User: The target is MJ0241, an uncharacterized protein from Methanocaldococcus jannaschii: MKVVGLTKKIMEHLKEPITIKELAKKLNMHPKNLDVKIRVLRDLGLVETKKGRNGGVRLTKEGLYLLEKGEITLGSLKLQIVAKDRIGLLADITSRISKIGGNITSTVLEREGDEVIIYLVVENVDKDEIKNTLEDVVEKISILW

The starting binder is an antibody Fv: VH: QVQLQESGPGLVKPSETLSLTCTVSGFSISRSMSHWVRQAPGKGLEWLGVILPALGAGYNTPFTSRLTISVDTSKNQFSLKLSSVTAADTAVYYCARQGVTSFDHWGQGTLVTVSS VL: EIVLTQSPDFQSVTPKEKVTITCRASQSVRKFLHWYQQKPDQSPKLLIKHATTLESGIPSRFSGSGSGTDFTLTINSLEAEDAATYYCQQSWEFPPTFGQGTKLEIK

Where do they meet?

Advisor: On the target's strands and its terminal L144 and W145. The site mixes hydrophobic residues (V82, V108, Y119, V121), acids (E110, E112, E115, E139) and lysines (K78, K140). Binder residues are marked HC or LC, for heavy or light chain, and numbered sequentially along each. All structures and binding effects here are computed, not measured, and may be mistaken.

User: HC V100 rests against target V82 and E112, and its backbone hydrogen-bonds to E112. What happens to binding in the HC V100->G variant?

Advisor: It is predicted to go up, and this becomes the template, the design that further changes build on. The backbone now bonds to target E110, while HC R31 loses its bonds to target L109 and E110. Glycine may let the loop settle better, and HC D104 no longer sits near the like charge of target E112.

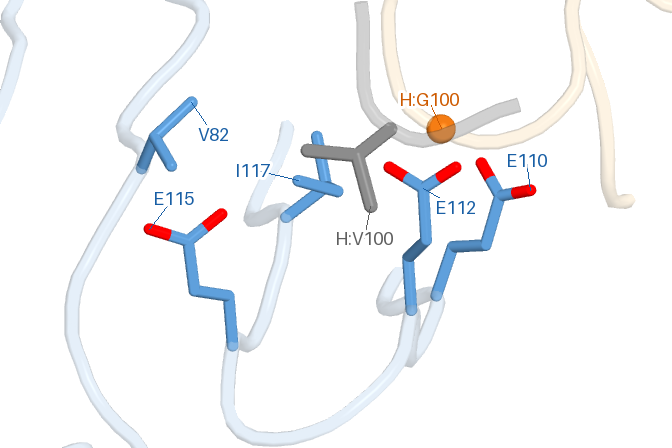
HC V100->G near target V82, E110 and E112, with the old side chain gray, the new orange and the target blue. In every panel, a dashed line is a polar contact in that particular model; the text counts only contacts that most of the models share.

User: HC L52 lies against target V108 and Y119. True or false: with HC L52->F, the binder no longer binds as well as the template.

Advisor: True, it is predicted to bind slightly less well, so leucine stays. The ring keeps both contacts and reaches target W145, so the contacts alone don't explain the dip.

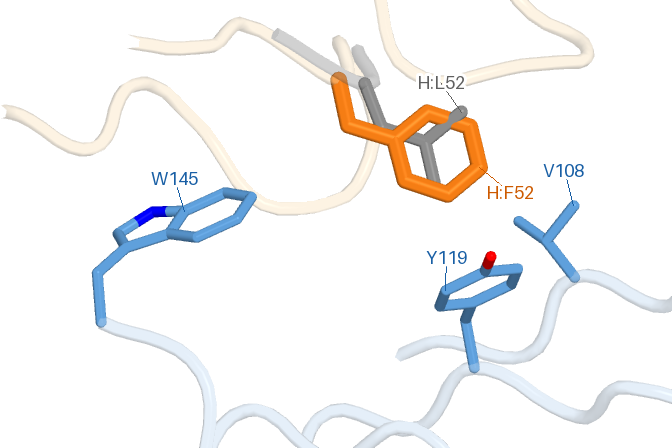
HC L52->F with target V108, Y119 and W145.

User: HC S28 has no steady contact, and LC F94 leans on target L144 and W145. Does the variant with HC S28->D and LC F94->S lose affinity?

Advisor: Yes, predicted affinity is lost, and neither change is kept. LC S94 touches target L144 and bonds to its backbone, but gives up W145. HC D28 finds no partner. The missing ring is the likelier cause, though the changes aren't separated.

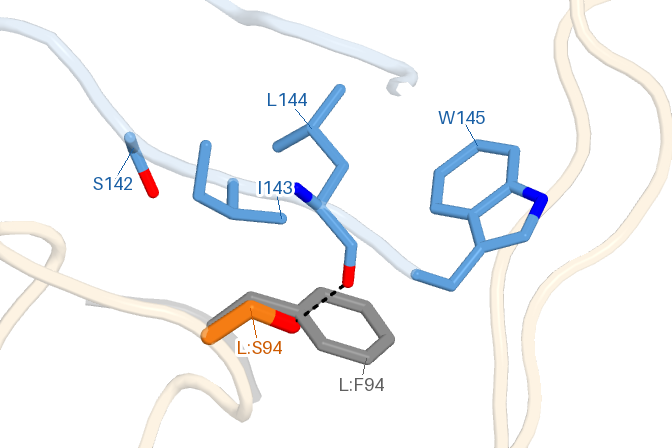
LC F94->S beside target L144 and W145.

User: HC R31 grazes target V108 and E110. HC L55 nestles among target K78, Y119, V121 and W145, its backbone bonded to K78. What happens to binding with HC R31->K and HC L55->M?

Advisor: It is expected to stay put, and the template stands. HC K31 remains peripheral. HC M55 loses target V121 but keeps the rest and adds a backbone bond to W145, suggesting that another hydrophobic side chain can serve.

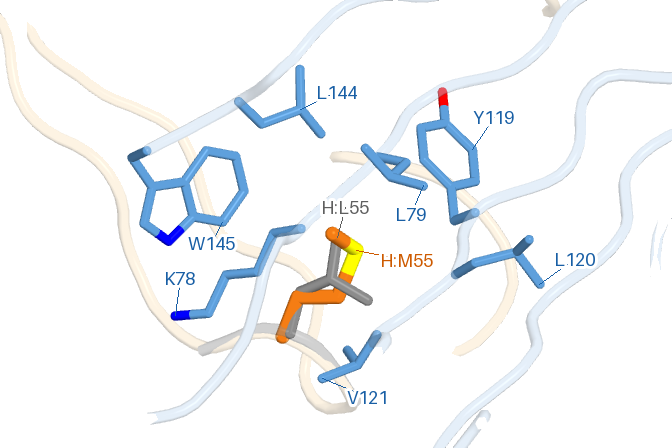
HC L55->M among target K78, Y119, V121 and W145.

User: True or false: with HC L55->E in that same cluster, the binder no longer binds as well as the template.

Advisor: True, predicted binding is far weaker, so leucine stays. Glutamate gains hydrogen bonds to target L120 and W145 but stops packing against the Y119 and W145 rings. Those bonds probably can't repay the cost of stripping water from a charge, even beside target K78.

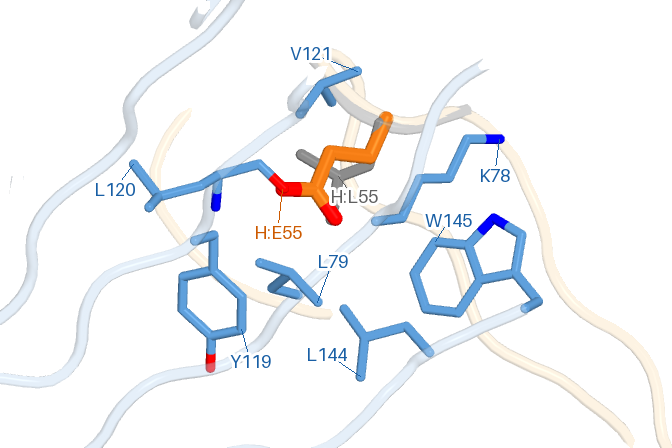
HC L55->E with target K78, Y119, L120 and W145.

User: Does the HC L55->D variant, which replaces the same leucine, lose affinity?

Advisor: Yes, computed affinity falls steeply, and the change is dropped. The binder can't be placed reliably, so there are no new contacts to interpret. As with glutamate, an acid probably suits this hydrophobic patch poorly.

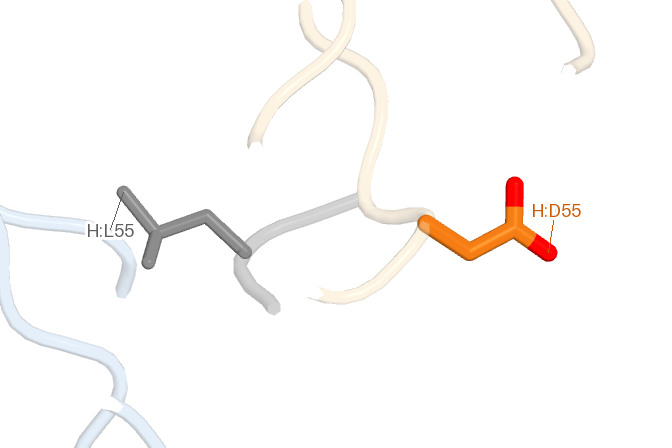
HC L55->D, with the old binder laid onto the new pose and no target residue near enough to draw.

User: And what happens to binding in the HC L55->F variant?

Advisor: It likely stays put, by prediction, so the template keeps leucine. Phenylalanine holds all of leucine's partners and adds target V108 and L120, while HC L52 loses V108. Hydrophobic character seems to matter here more than extra bulk.

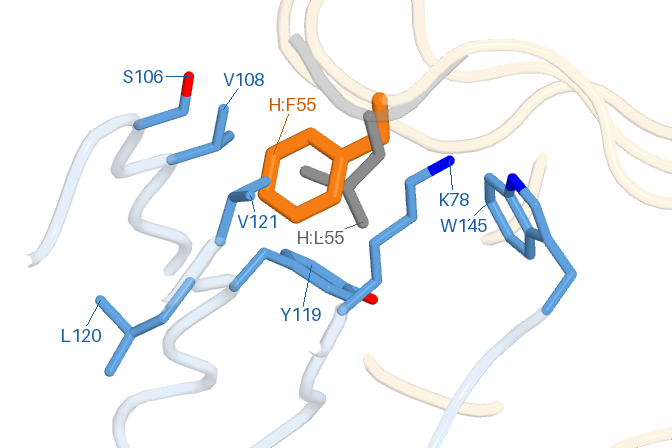
HC L55->F among target K78, V108, Y119 and W145.

User: The backbone of HC G100 bonds to target E110. True or false: with HC G100->S, the binder falls short of the template.

Advisor: True, it is predicted to bind far less well, so glycine stays. Serine touches target I117, and its backbone bonds to Q80 and E112 instead. HC Q98 also loses its hydrogen bond to target Y119. Since valine trails glycine too, this loop may need a shape that side chains hinder.

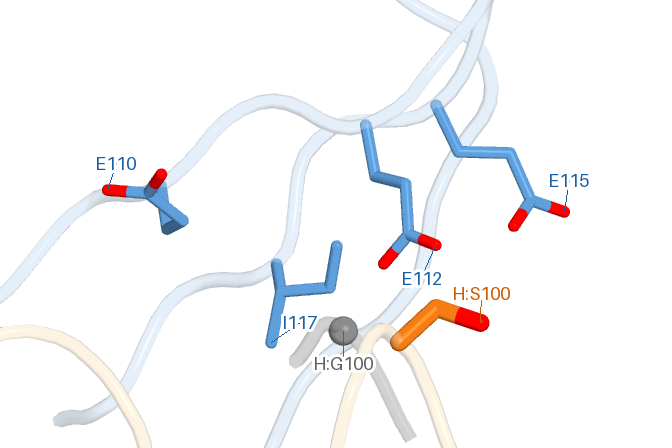
HC G100->S near target E110, E112 and I117.

User: HC A57 bonds to target W145 through its backbone. Does the HC A57->Y variant lose affinity?

Advisor: No, predicted affinity is preserved, though alanine stays. The bond persists and the ring adds no steady contact, so the backbone probably does the work.

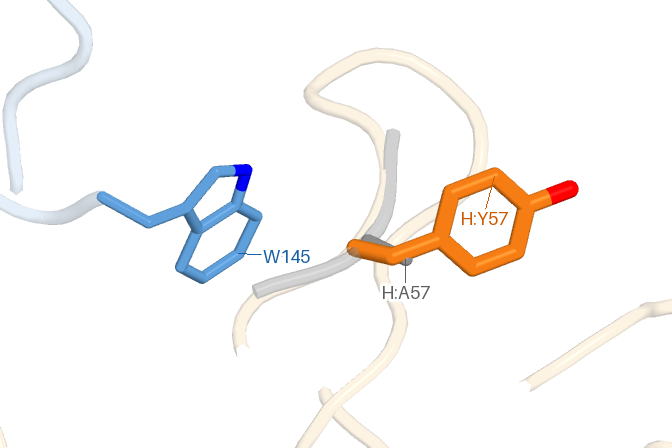
HC A57->Y beside target W145.

User: HC T101 skims target Q80, V82, E112 and I117, while LC F94 sits against target L144 and W145. What happens to binding with HC T101->V and LC F94->Y?

Advisor: It is expected to hold level, leaving the template as it is. Valine stays marginal, and tyrosine keeps both contacts and adds a backbone bond to target S142. LC K31 loses its salt bridges as hydrogen bonds appear elsewhere, which may even out.

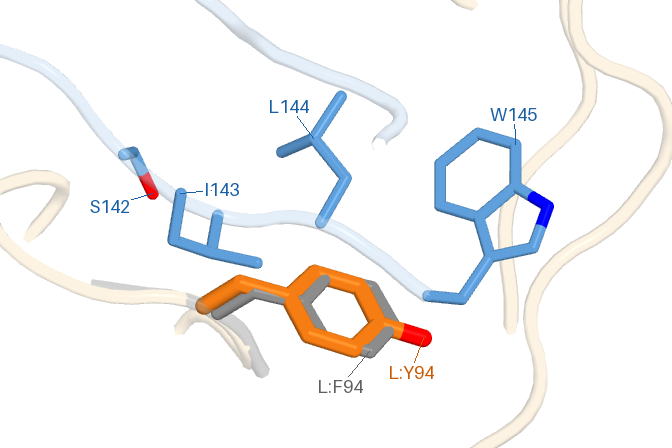
LC F94->Y with target S142, L144 and W145.

User: HC S30 only brushes target V108. True or false: with HC S30->I, the binder no longer binds as well as the template.

Advisor: True, modelled binding is much weaker, so serine stays. Isoleucine makes the same faint contact, which explains little. Elsewhere, HC L52 loses target V108, HC G100 its bond to target E110, and LC K31 its salt bridge to target E115, so the harm may come from shifted loops.

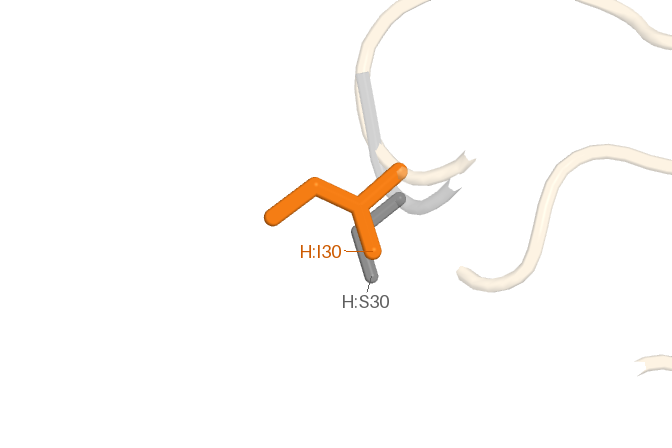
HC S30->I, with no target residue near enough to draw.

User: HC G99 hardly reaches target E110 and E112, and LC K31 forms salt bridges with target E115 and E139. Does the variant with HC G99->K and LC K31->R lose affinity?

Advisor: No, it gains slightly in predicted affinity and becomes the template. HC K99 forms a salt bridge with target E110, and LC R31 keeps both existing bridges. Added positive charge plausibly suits these acids, but neither change can be credited alone.

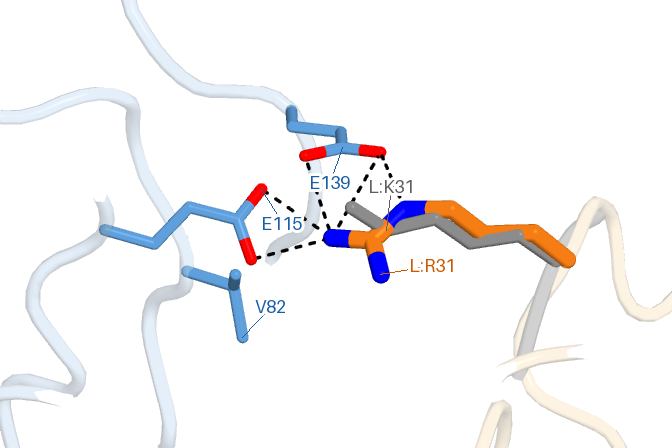
LC K31->R with target V82, E115 and E139.

User: LC R31 now holds those bridges, and LC F94 still meets target L144 and W145. What happens to binding with LC R31->K and LC F94->S?

Advisor: It is predicted to go down, so both are dropped. Lysine keeps the bridges, while serine again bonds to the backbone of target L144 and loses W145. Both variants with this serine decline, which points to the ring without isolating it.

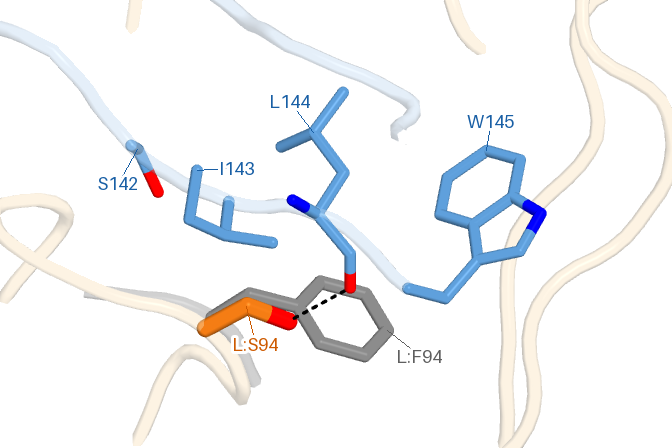
LC F94->S near target S142, L144 and W145.

User: HC V50 touches target W145, and HC L52 touches target V108 and Y119. True or false: with HC V50->Y and HC L52->M, the binder falls short of the template.

Advisor: True, it is predicted to bind less well, and neither is kept. Methionine retains leucine's contacts, but tyrosine trades packing against target W145 for a bond to its backbone. HC M33 loses W145 too, and HC L55 stops packing against target K78 and V121. The larger residue may crowd this cluster, though methionine could contribute.

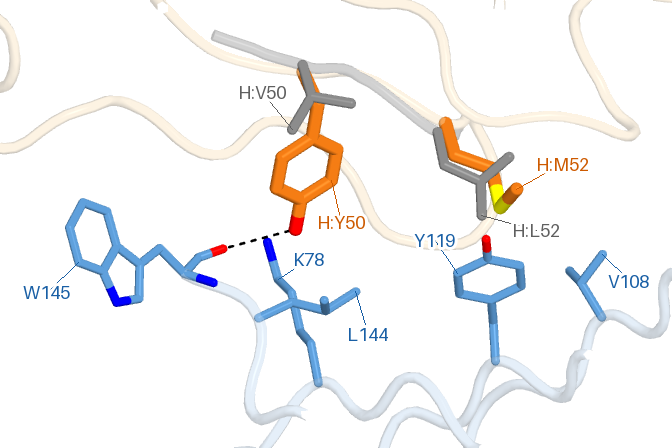
HC V50->Y and HC L52->M with target V108, Y119 and W145.

User: LC F32 lies against target V82, E139 and K140. Does the LC F32->Y variant lose affinity?

Advisor: No, it gains a little computed affinity and becomes the template. Tyrosine keeps only target K140, so the contacts don't account for the gain. Its hydroxyl may simply suit the charged surroundings.

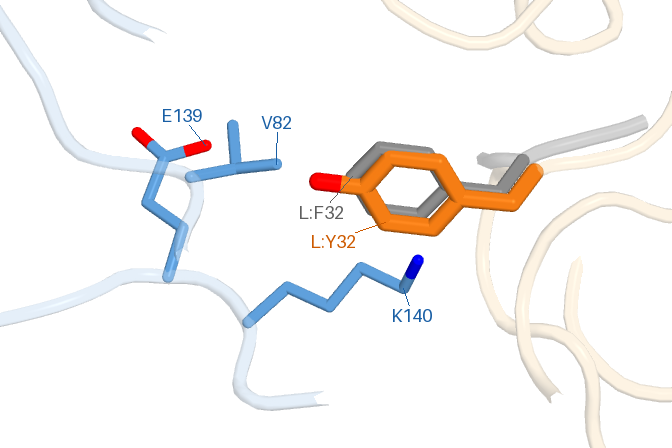
LC F32->Y with target V82, E139 and K140.

User: In this template HC R31 bonds to the backbone of target L109. LC W92 rests on target K140 and bonds to it through its own backbone. What happens to binding with HC R31->K and LC W92->L?

Advisor: It is expected to stay put, and neither is adopted. Lysine loses the target L109 bond, while leucine keeps both interactions with target K140 and adds a backbone bond to S142. The large ring appears replaceable.

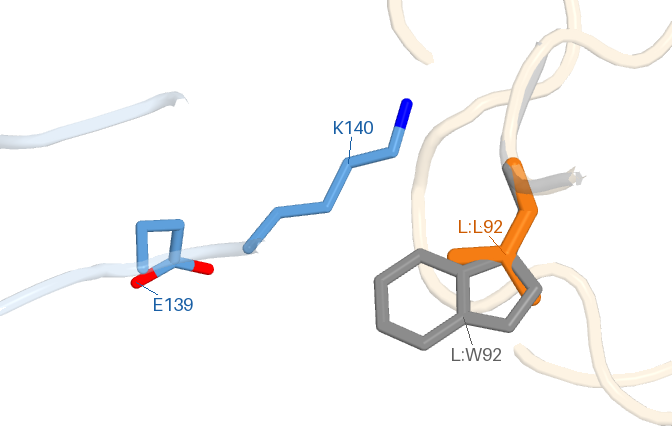
LC W92->L beside target E139 and K140.

User: HC M33 contacts target Y119 and W145, and LC F94 contacts target L144 and W145. True or false: with HC M33->L and LC F94->Y, the binder no longer binds as well as the template.

Advisor: False; it is predicted to bind about as well, and the template stands. Leucine keeps only target Y119, and HC K99 loses its salt bridge. Tyrosine preserves phenylalanine's contacts, and new backbone bonds from HC A54 and HC L55 may offset the losses.

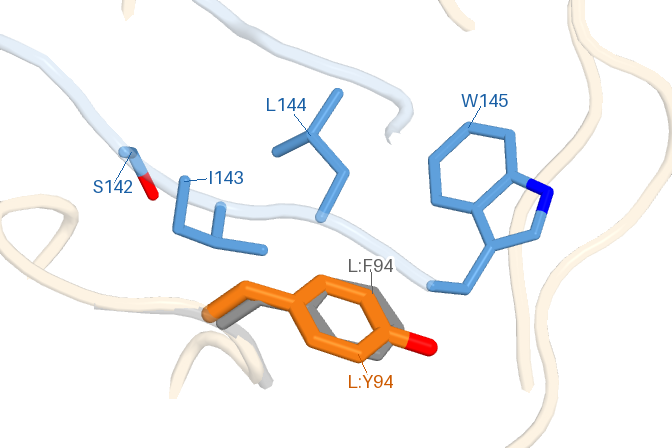
LC F94->Y next to target L144 and W145.

User: With HC M33 on target Y119 and W145, and LC W92 on target K140, does the variant with HC M33->F and LC W92->Y lose affinity?

Advisor: Yes, predicted affinity is lost, and both are dropped. Each new ring keeps the old partners, but HC L52 loses target Y119, HC L55 its packing against target K78, and HC K99 its bridge to target E110. A rigid HC F33 may displace its neighbours, though either change could be responsible.

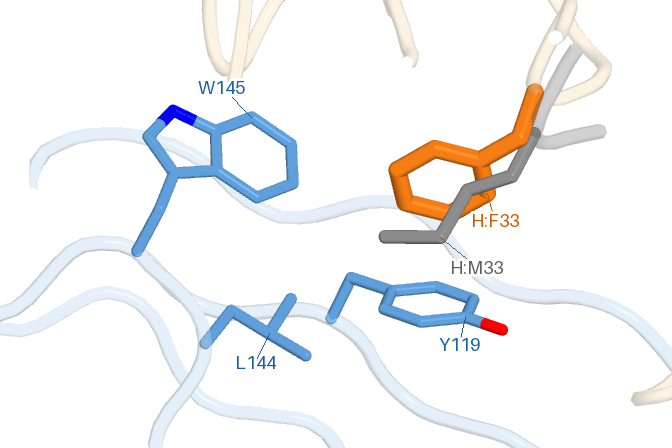
HC M33->F with target Y119, L144 and W145.

User: Which design comes out best overall?

Advisor: The one carrying HC V100->G, HC G99->K, LC K31->R and LC F32->Y: VH: QVQLQESGPGLVKPSETLSLTCTVSGFSISRSMSHWVRQAPGKGLEWLGVILPALGAGYNTPFTSRLTISVDTSKNQFSLKLSSVTAADTAVYYCARQKGTSFDHWGQGTLVTVSS VL: EIVLTQSPDFQSVTPKEKVTITCRASQSVRRYLHWYQQKPDQSPKLLIKHATTLESGIPSRFSGSGSGTDFTLTINSLEAEDAATYYCQQSWEFPPTFGQGTKLEIK

It is predicted to bind far better than the start, with a confidently modelled interface.

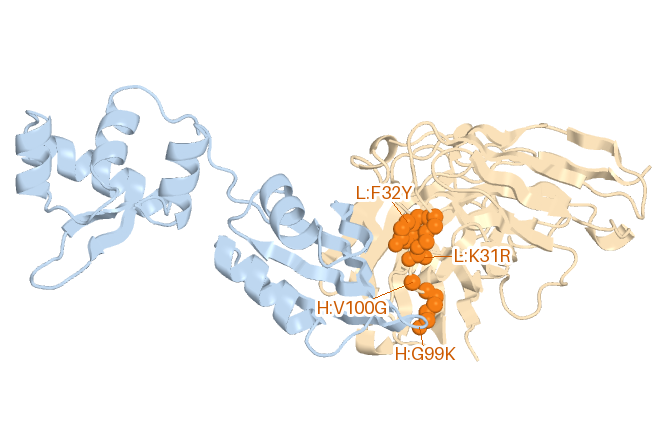
The final complex, with the target pale blue, the binder pale orange and side chains that differ from the start as orange spheres.

User: What does this target want from a binder?

Advisor: The predictions favor hydrophobic cover around target Y119 and W145: leucine, methionine or phenylalanine at HC 55, moderately sized side chains like HC M33, V50 and L52, and an aromatic ring at LC 94. They favor positive charges facing the target's acids, with HC K99 at E110, LC K49 at E112 and LC R31 at E115 and E139. Glycine does best at HC 100, and LC Y32 and W92 cover target K140.

They argue most strongly against acids at HC 55, serine at HC 100 and isoleucine at HC 30. Less certainly, because those changes come in pairs, they disfavor serine at LC 94 and rings at HC 33 or HC 50.